Shaping a nanobody against an SgcJ/EcaC family oxidoreductase

Our starting design is a nanobody that lays its three binding loops, the CDRs, against an SgcJ/EcaC family oxidoreductase from Desulfonatronovibrio. All structures and binding effects here are computed, and experiments would have to confirm them.

Target: MEEKTKVSDRLKEWCQALKSADPENILACYDVHASLLPTLSSRIRRTRPELREYFEFLVQLEPGCTVQDEHVRIYGDIAINSGSYTFHVSKGGDRAAVPARFTFVYRNTGDNWLIVEHHSSLFPDD

Starting binder: QVQLQESGGGLVQAGGSLRLSCAASGNIDRLTPMGWYRQAPGKEREFVAAILLGRYKFYADSVKGRFTISRDNAKNTVYLQMNSLKPEDTAVYYCASGLGDYWGQGTQVTVSS

Numbering runs sequentially along each chain, without an antibody scheme. In CDR1, binder D29 hydrogen-bonds to target loop residues S41 and S42. Binder P33 and CDR3's L99 rest on F57 in a target helix. CDR2 covers target L40, L122 and the strands spanning V89 to V98, while binder R55 and K64 form salt bridges with target D125 and D94. We mutate only the binder, comparing each variant with the best design so far, the template.

What consequence does P33Y+Y56W+L99V+G100P have for predicted binding? It becomes stronger. Binder Y33 reaches beyond target F57 to L61 and K91. In CDR2, W56 keeps target A96 and V98, adds L122 and hydrogen-bonds to the A97 backbone. Binder V99 gives up target L61, and P100 makes no steady contact. The larger rings plausibly cover more nonpolar surface, though we cannot apportion the credit. This variant becomes the template.

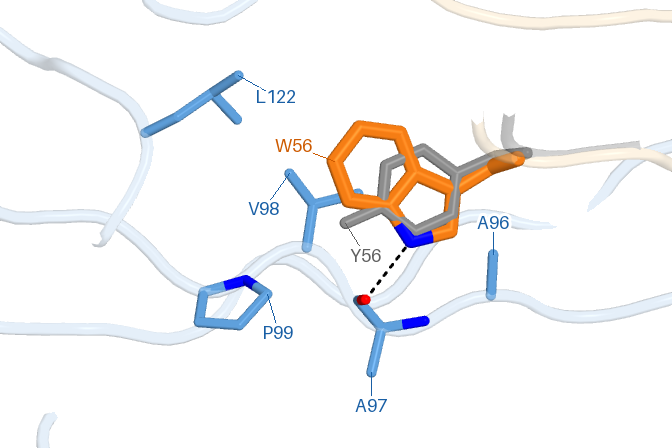
Y56W beside target A96, A97, V98, P99 and L122, with the old side chain gray, the new one orange and target residues blue. Dashes in these pictures mark polar contacts in a single prediction; the description keeps to bonds found in a majority of the models.

Is the M34V+Y59Q variant predicted to bind more tightly than the template? Yes, more tightly. Binder position 34 has no steady hold on the target either way, and Q59 keeps tyrosine's backbone hydrogen bond to target D94. Nearby contacts shift, with binder T32 gaining target S41 and V99 trading Q60 for E53, so the benefit may be indirect. We carry both mutations forward.

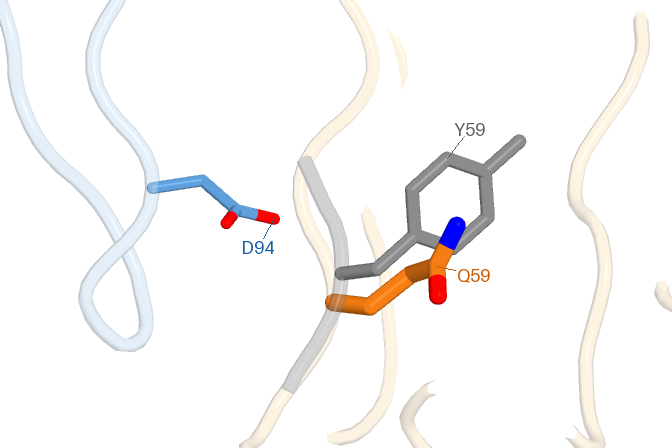
Y59Q beside target D94.

Does R30N+P100A leave the predicted affinity intact? No, it drops. The shorter binder N30 only grazes target S42, where arginine was packed, and binder T32 stops packing against target L40 and S41. Alanine skims target E53 just as proline did, but may leave CDR3 more flexible. We keep the template.

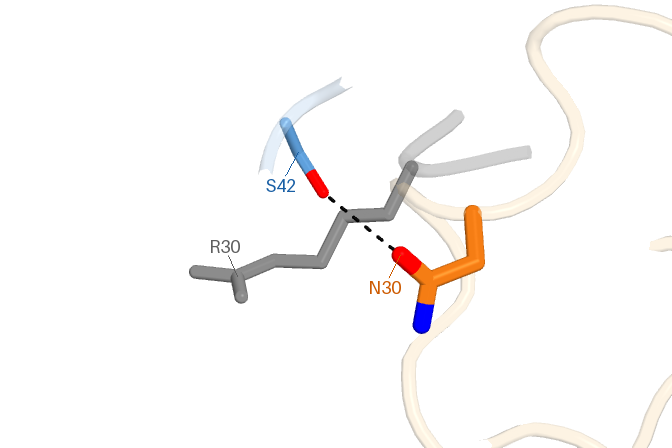
R30N beside target S42.

If we swap in Y33I+Q59V, does the modelled binder hold on any differently? Yes, it loses much of its hold. Binder Y33 lay against target F57 and L61, whereas isoleucine only brushes L40 and F57. Binder T32 also loses its hydrogen bond to the target L40 backbone. Since V59 preserves the bond to target D94, suspicion falls on the missing ring.

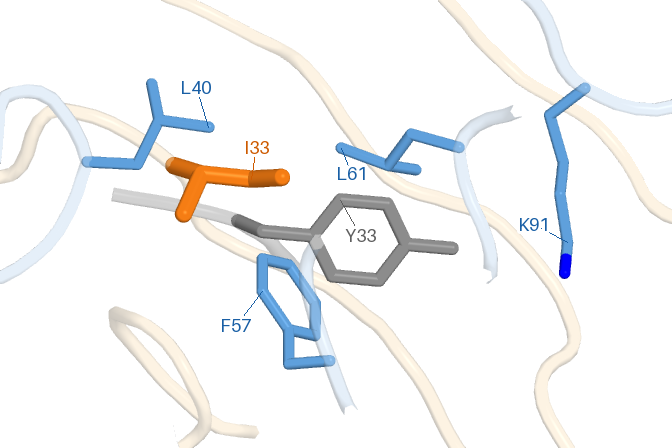
Y33I among target L40, F57, L61 and K91.

Which word fits the predicted binding of L53Q+G98E, stronger or weaker? Weaker. In CDR2, Q53 trades packing on target L40 for a hydrogen bond to the T39 backbone. In CDR3, E98 hydrogen-bonds to target S41 and packs against F57. Polar groups must shed water to enter an interface, and these bonds may not repay that cost.

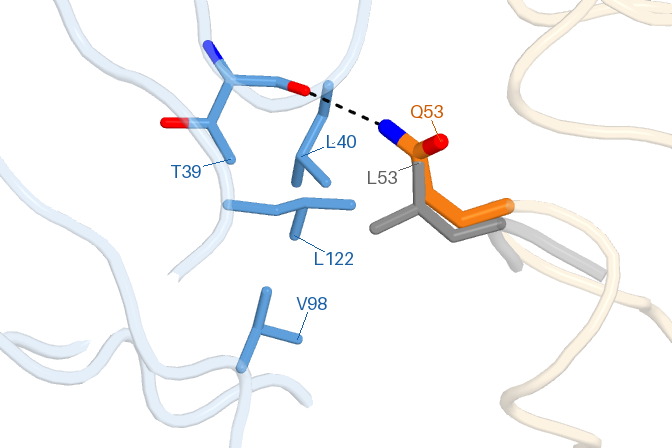
L53Q among target T39, L40, V98 and L122.

Should we expect R30S+T32I+Y33L+P100G to be a downgrade? Yes, a large one. Binder S30 lets go of target S42, and G100 drifts from E53. Binder I32 still packs on target L40 and S41, but lacks threonine's hydrogen-bonding hydroxyl. Binder L33 retains target F57 and L61, so touching the same residues does not guarantee the same result.

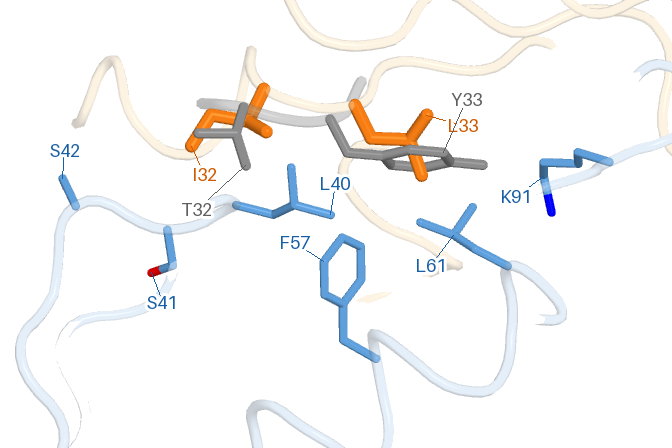
T32I and Y33L near target L40, S41, S42, F57, L61 and K91.

What does Y33V+L52F+G98R+P100R do to predicted binding? It becomes much weaker, and no reliable pose emerges. In the template, binder Y33 covers target F57 and L61, and L52 sits against L40. Shrinking one, enlarging the other and adding arginines to CDR3 could each spoil the fit, but we have no new contacts to judge by.

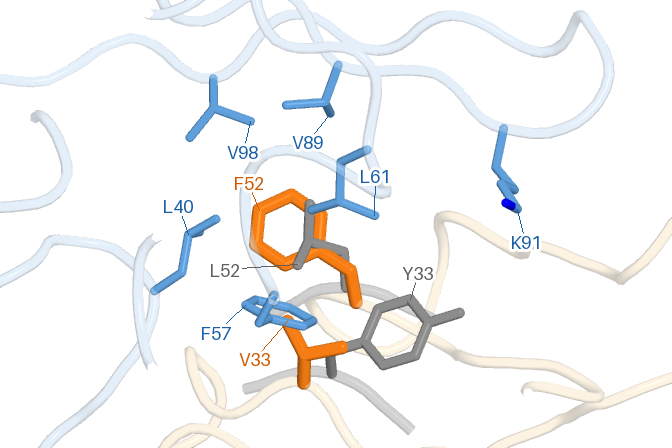
L52F and Y33V near target L40, F57, L61, V89, K91 and V98.

Is W56Y+Q59Y predicted to bind more tightly than the template? No, about as tightly. Binder Y56 gives up target L122 and the A97 hydrogen bond but still covers A96 and V98, and Y59 keeps the backbone bond to target D94. Tryptophan's extra contacts therefore look dispensable here. The template stays.

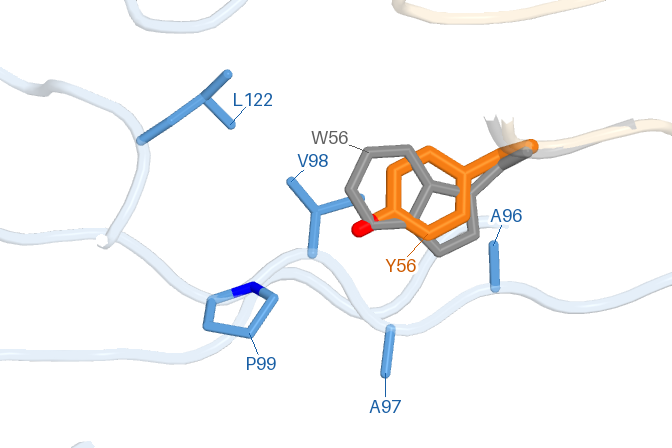
W56Y beside target A96, A97, V98, P99 and L122.

Does T32I+W56F+G98S+P100G leave the computed affinity intact? No, it drops sharply. Binder I32 loses the hydrogen bond to target L40, S98 only grazes F57, and G100 has no steady partner. Binder F56 keeps the same contacts as the tolerated tyrosine, so its lost contacts hardly explain the fall. A change in CDR3's shape or stiffness may contribute.

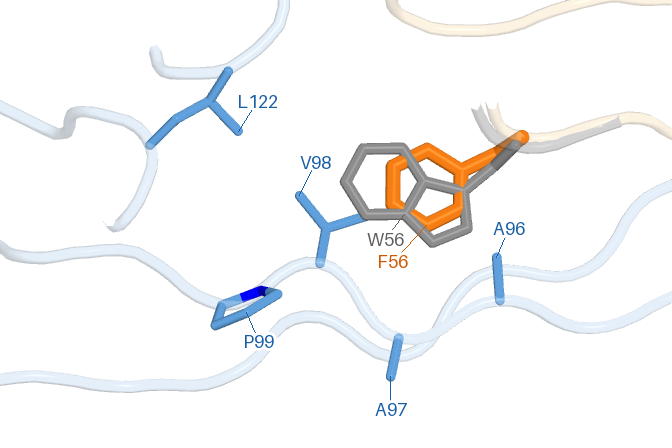
W56F beside target A96, A97, V98, P99 and L122.

With Y33M+V99T swapped in, is the predicted hold any different? Yes, it is far poorer. Binder M33 keeps target F57 but exchanges L61 for K91, and T99 leaves E53 and Y54 for Q60 while staying on F57. A flexible chain replaces a flat ring and a hydroxyl replaces a methyl, and either might suit this largely nonpolar patch less well.

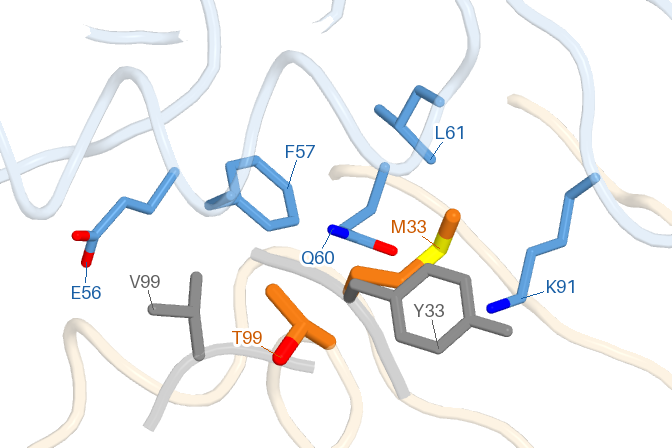
V99T and Y33M near target E56, F57, Q60, L61 and K91, with the old binder laid onto the new pose.

Is the expected binding of R55N+F58N+V99S+Y102H stronger or weaker? Far weaker, with no trustworthy pose. The mutations remove the charge that paired binder R55 with target D125, the F58 ring that spread over target V89, S90, K91, D94 and A96, and the valine against the helix. Binder Y102 had no steady contact. Small polar side chains probably cannot replace so much.

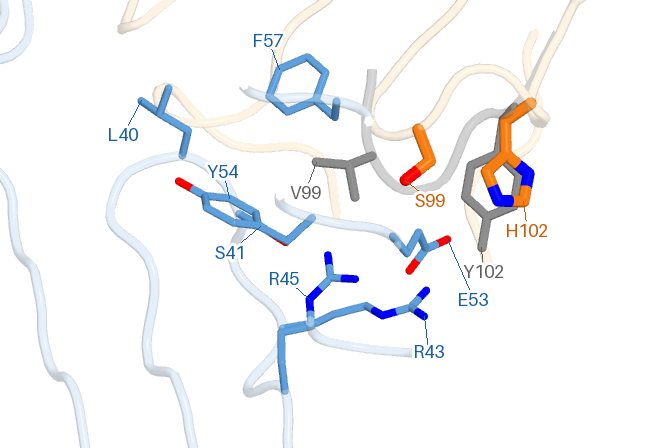
V99S and Y102H with target L40, S41, R43, R45, E53, Y54 and F57, the variant laid onto the template's pose.

Should G98L+P100N count as a predicted downgrade? Yes, a downgrade. Binder L98 packs on target F57 and Q60, where glycine made only glancing contact with F57, but N100 and V99 both lose target E53. Glycine allows unusual backbone angles and proline restricts them, so the original pair may shape CDR3 in a way that added packing cannot replace.

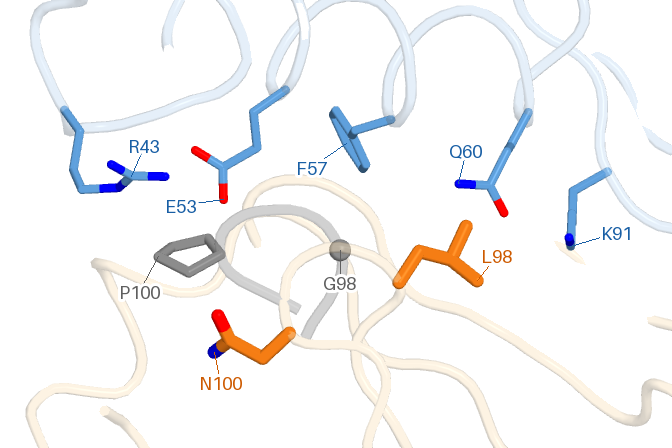
G98L and P100N near target R43, E53, F57, Q60 and K91.

What consequence does Y33L+Q59Y have for modelled binding? It becomes much weaker. Binder L33 keeps target F57 but loses L61, while Y59 and T32 lose their hydrogen bonds to target D94 and L40. Q59Y was tolerated alongside W56Y, so the likelier cause is again the loss of Y33, which may help seat the whole binder.

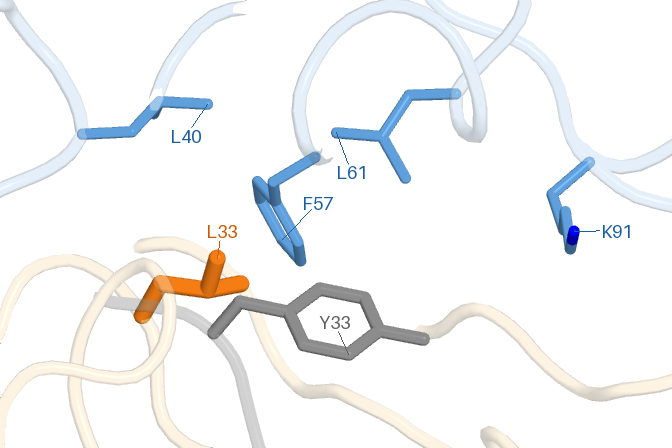
Y33L among target L40, F57, L61 and K91.

Is Q59M+V99E expected to bind more tightly than the template? No, about equally. Binder M59 retains the backbone bond to target D94. Binder E99 stays on target F57, hydrogen-bonds to S41 and forms salt bridges with R43 and R45. However, it gives up valine's packing on Y54 and brings its negative charge close to E53, so gains and costs may cancel. We keep the template.

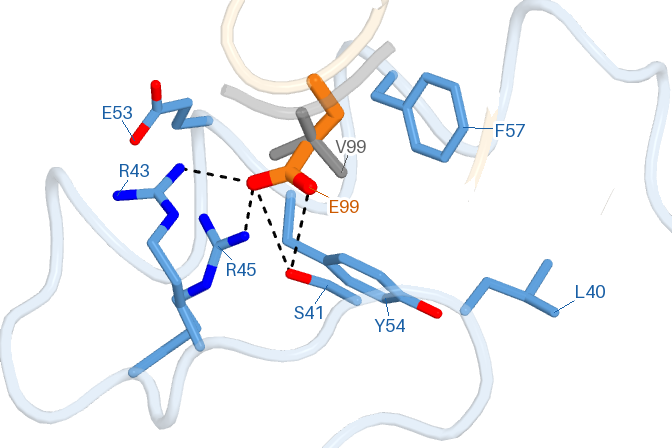
V99E among target L40, S41, R43, R45, E53, Y54 and F57.

Does L52W+Q59Y leave the predicted affinity intact? No, it falls steeply, and the pose becomes uncertain. Tyrosine at binder position 59 has been tolerated before, which points toward position 52. Leucine there fits against target L40, and the much larger tryptophan probably lacks room.

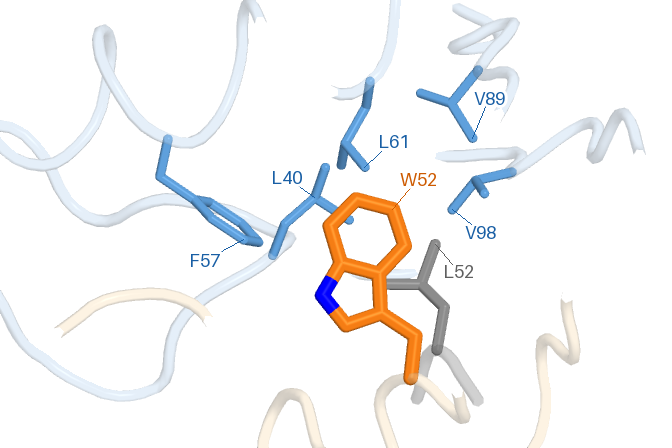
L52W near target L40, F57, L61, V89 and V98.

If we swap in Y33P+V99H, does the predicted hold change? Yes, it weakens greatly. Binder P33 keeps target F57 without reaching L61, H99 trades E53 and Y54 for E56, and T32 comes away from L40 and S41. The binder seems to shift on the helix, though either mutation could be responsible.

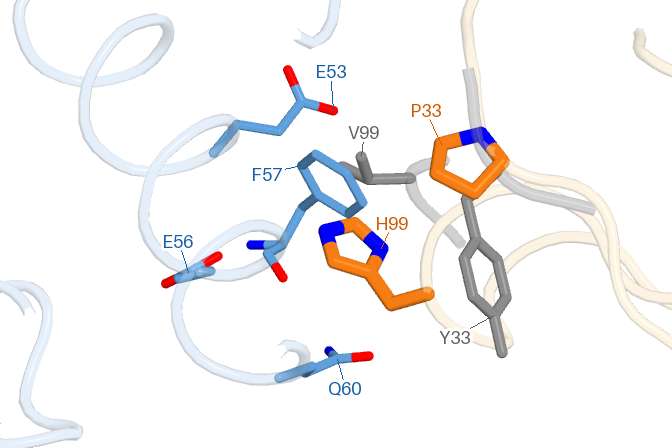
V99H and Y33P near target E53, E56, F57 and Q60, with the old binder laid onto the new pose.

And is predicted binding stronger or weaker with R30F+T32I? Stronger. Binder F30 gives up arginine's contact with target S42, and I32 packs on L40 and S41 without threonine's hydrogen bond. Meanwhile binder D29 gains hydrogen bonds to target S41 and the S42 backbone, suggesting that CDR1 settles more favorably. T32I also appeared in much poorer variants, so its effect may be masked or depend on context. We carry both mutations forward.

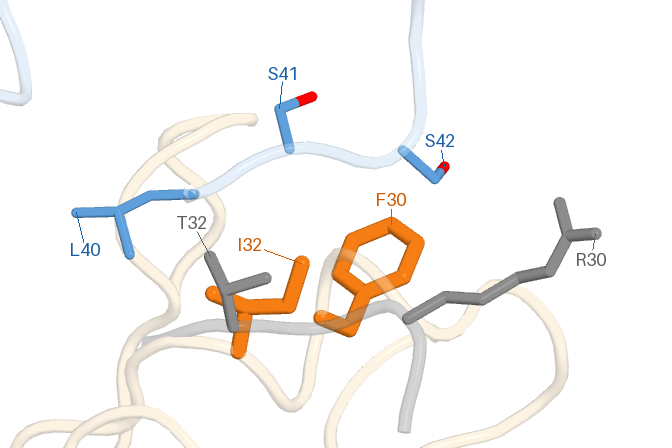
T32I and R30F near target L40, S41 and S42.

That variant is the best overall, with a confidently modelled interface and much better predicted binding than the start. It carries R30F+T32I+P33Y+M34V+Y56W+Y59Q+L99V+G100P.

Final binder: QVQLQESGGGLVQAGGSLRLSCAASGNIDFLIYVGWYRQAPGKEREFVAAILLGRWKFQADSVKGRFTISRDNAKNTVYLQMNSLKPEDTAVYYCASGVPDYWGQGTQVTVSS

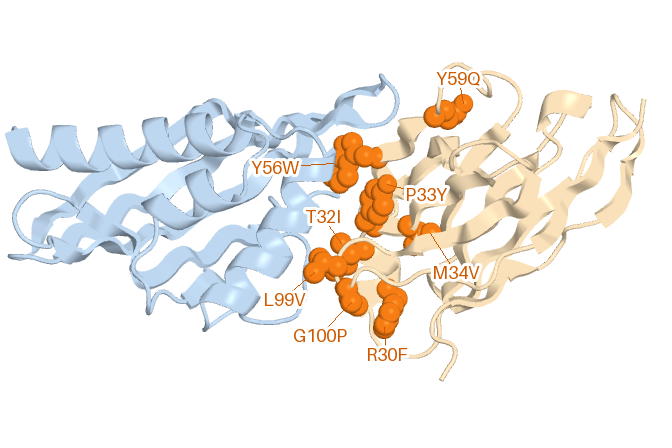
The whole final complex, target pale blue and binder pale orange, with side chains that differ from the start as orange spheres.

So what does this target want? The predictions favor tyrosine at binder position 33, against target F57 and L61, since every variant replacing it fares much worse, though always with other mutations present. They favor leucines at binder 52 and 53 against target L40, tryptophan or tyrosine at 56 over A96 and V98, and phenylalanine at 58 across the strands. Around this nonpolar core, the best design has binder D29 bonding to target S41 and S42, I32 packing beside it, and R55 and K64 pairing with target D125 and D94.

Binder position 59 binds through its backbone and accepts several side chains. Position 99 suits valine, or glutamate reaching target R43 and R45, with G98 and P100 kept on either side. The predictions argue against bulky rings at 52, against small polar replacements for the core residues, and against assuming that extra contacts make a better binder.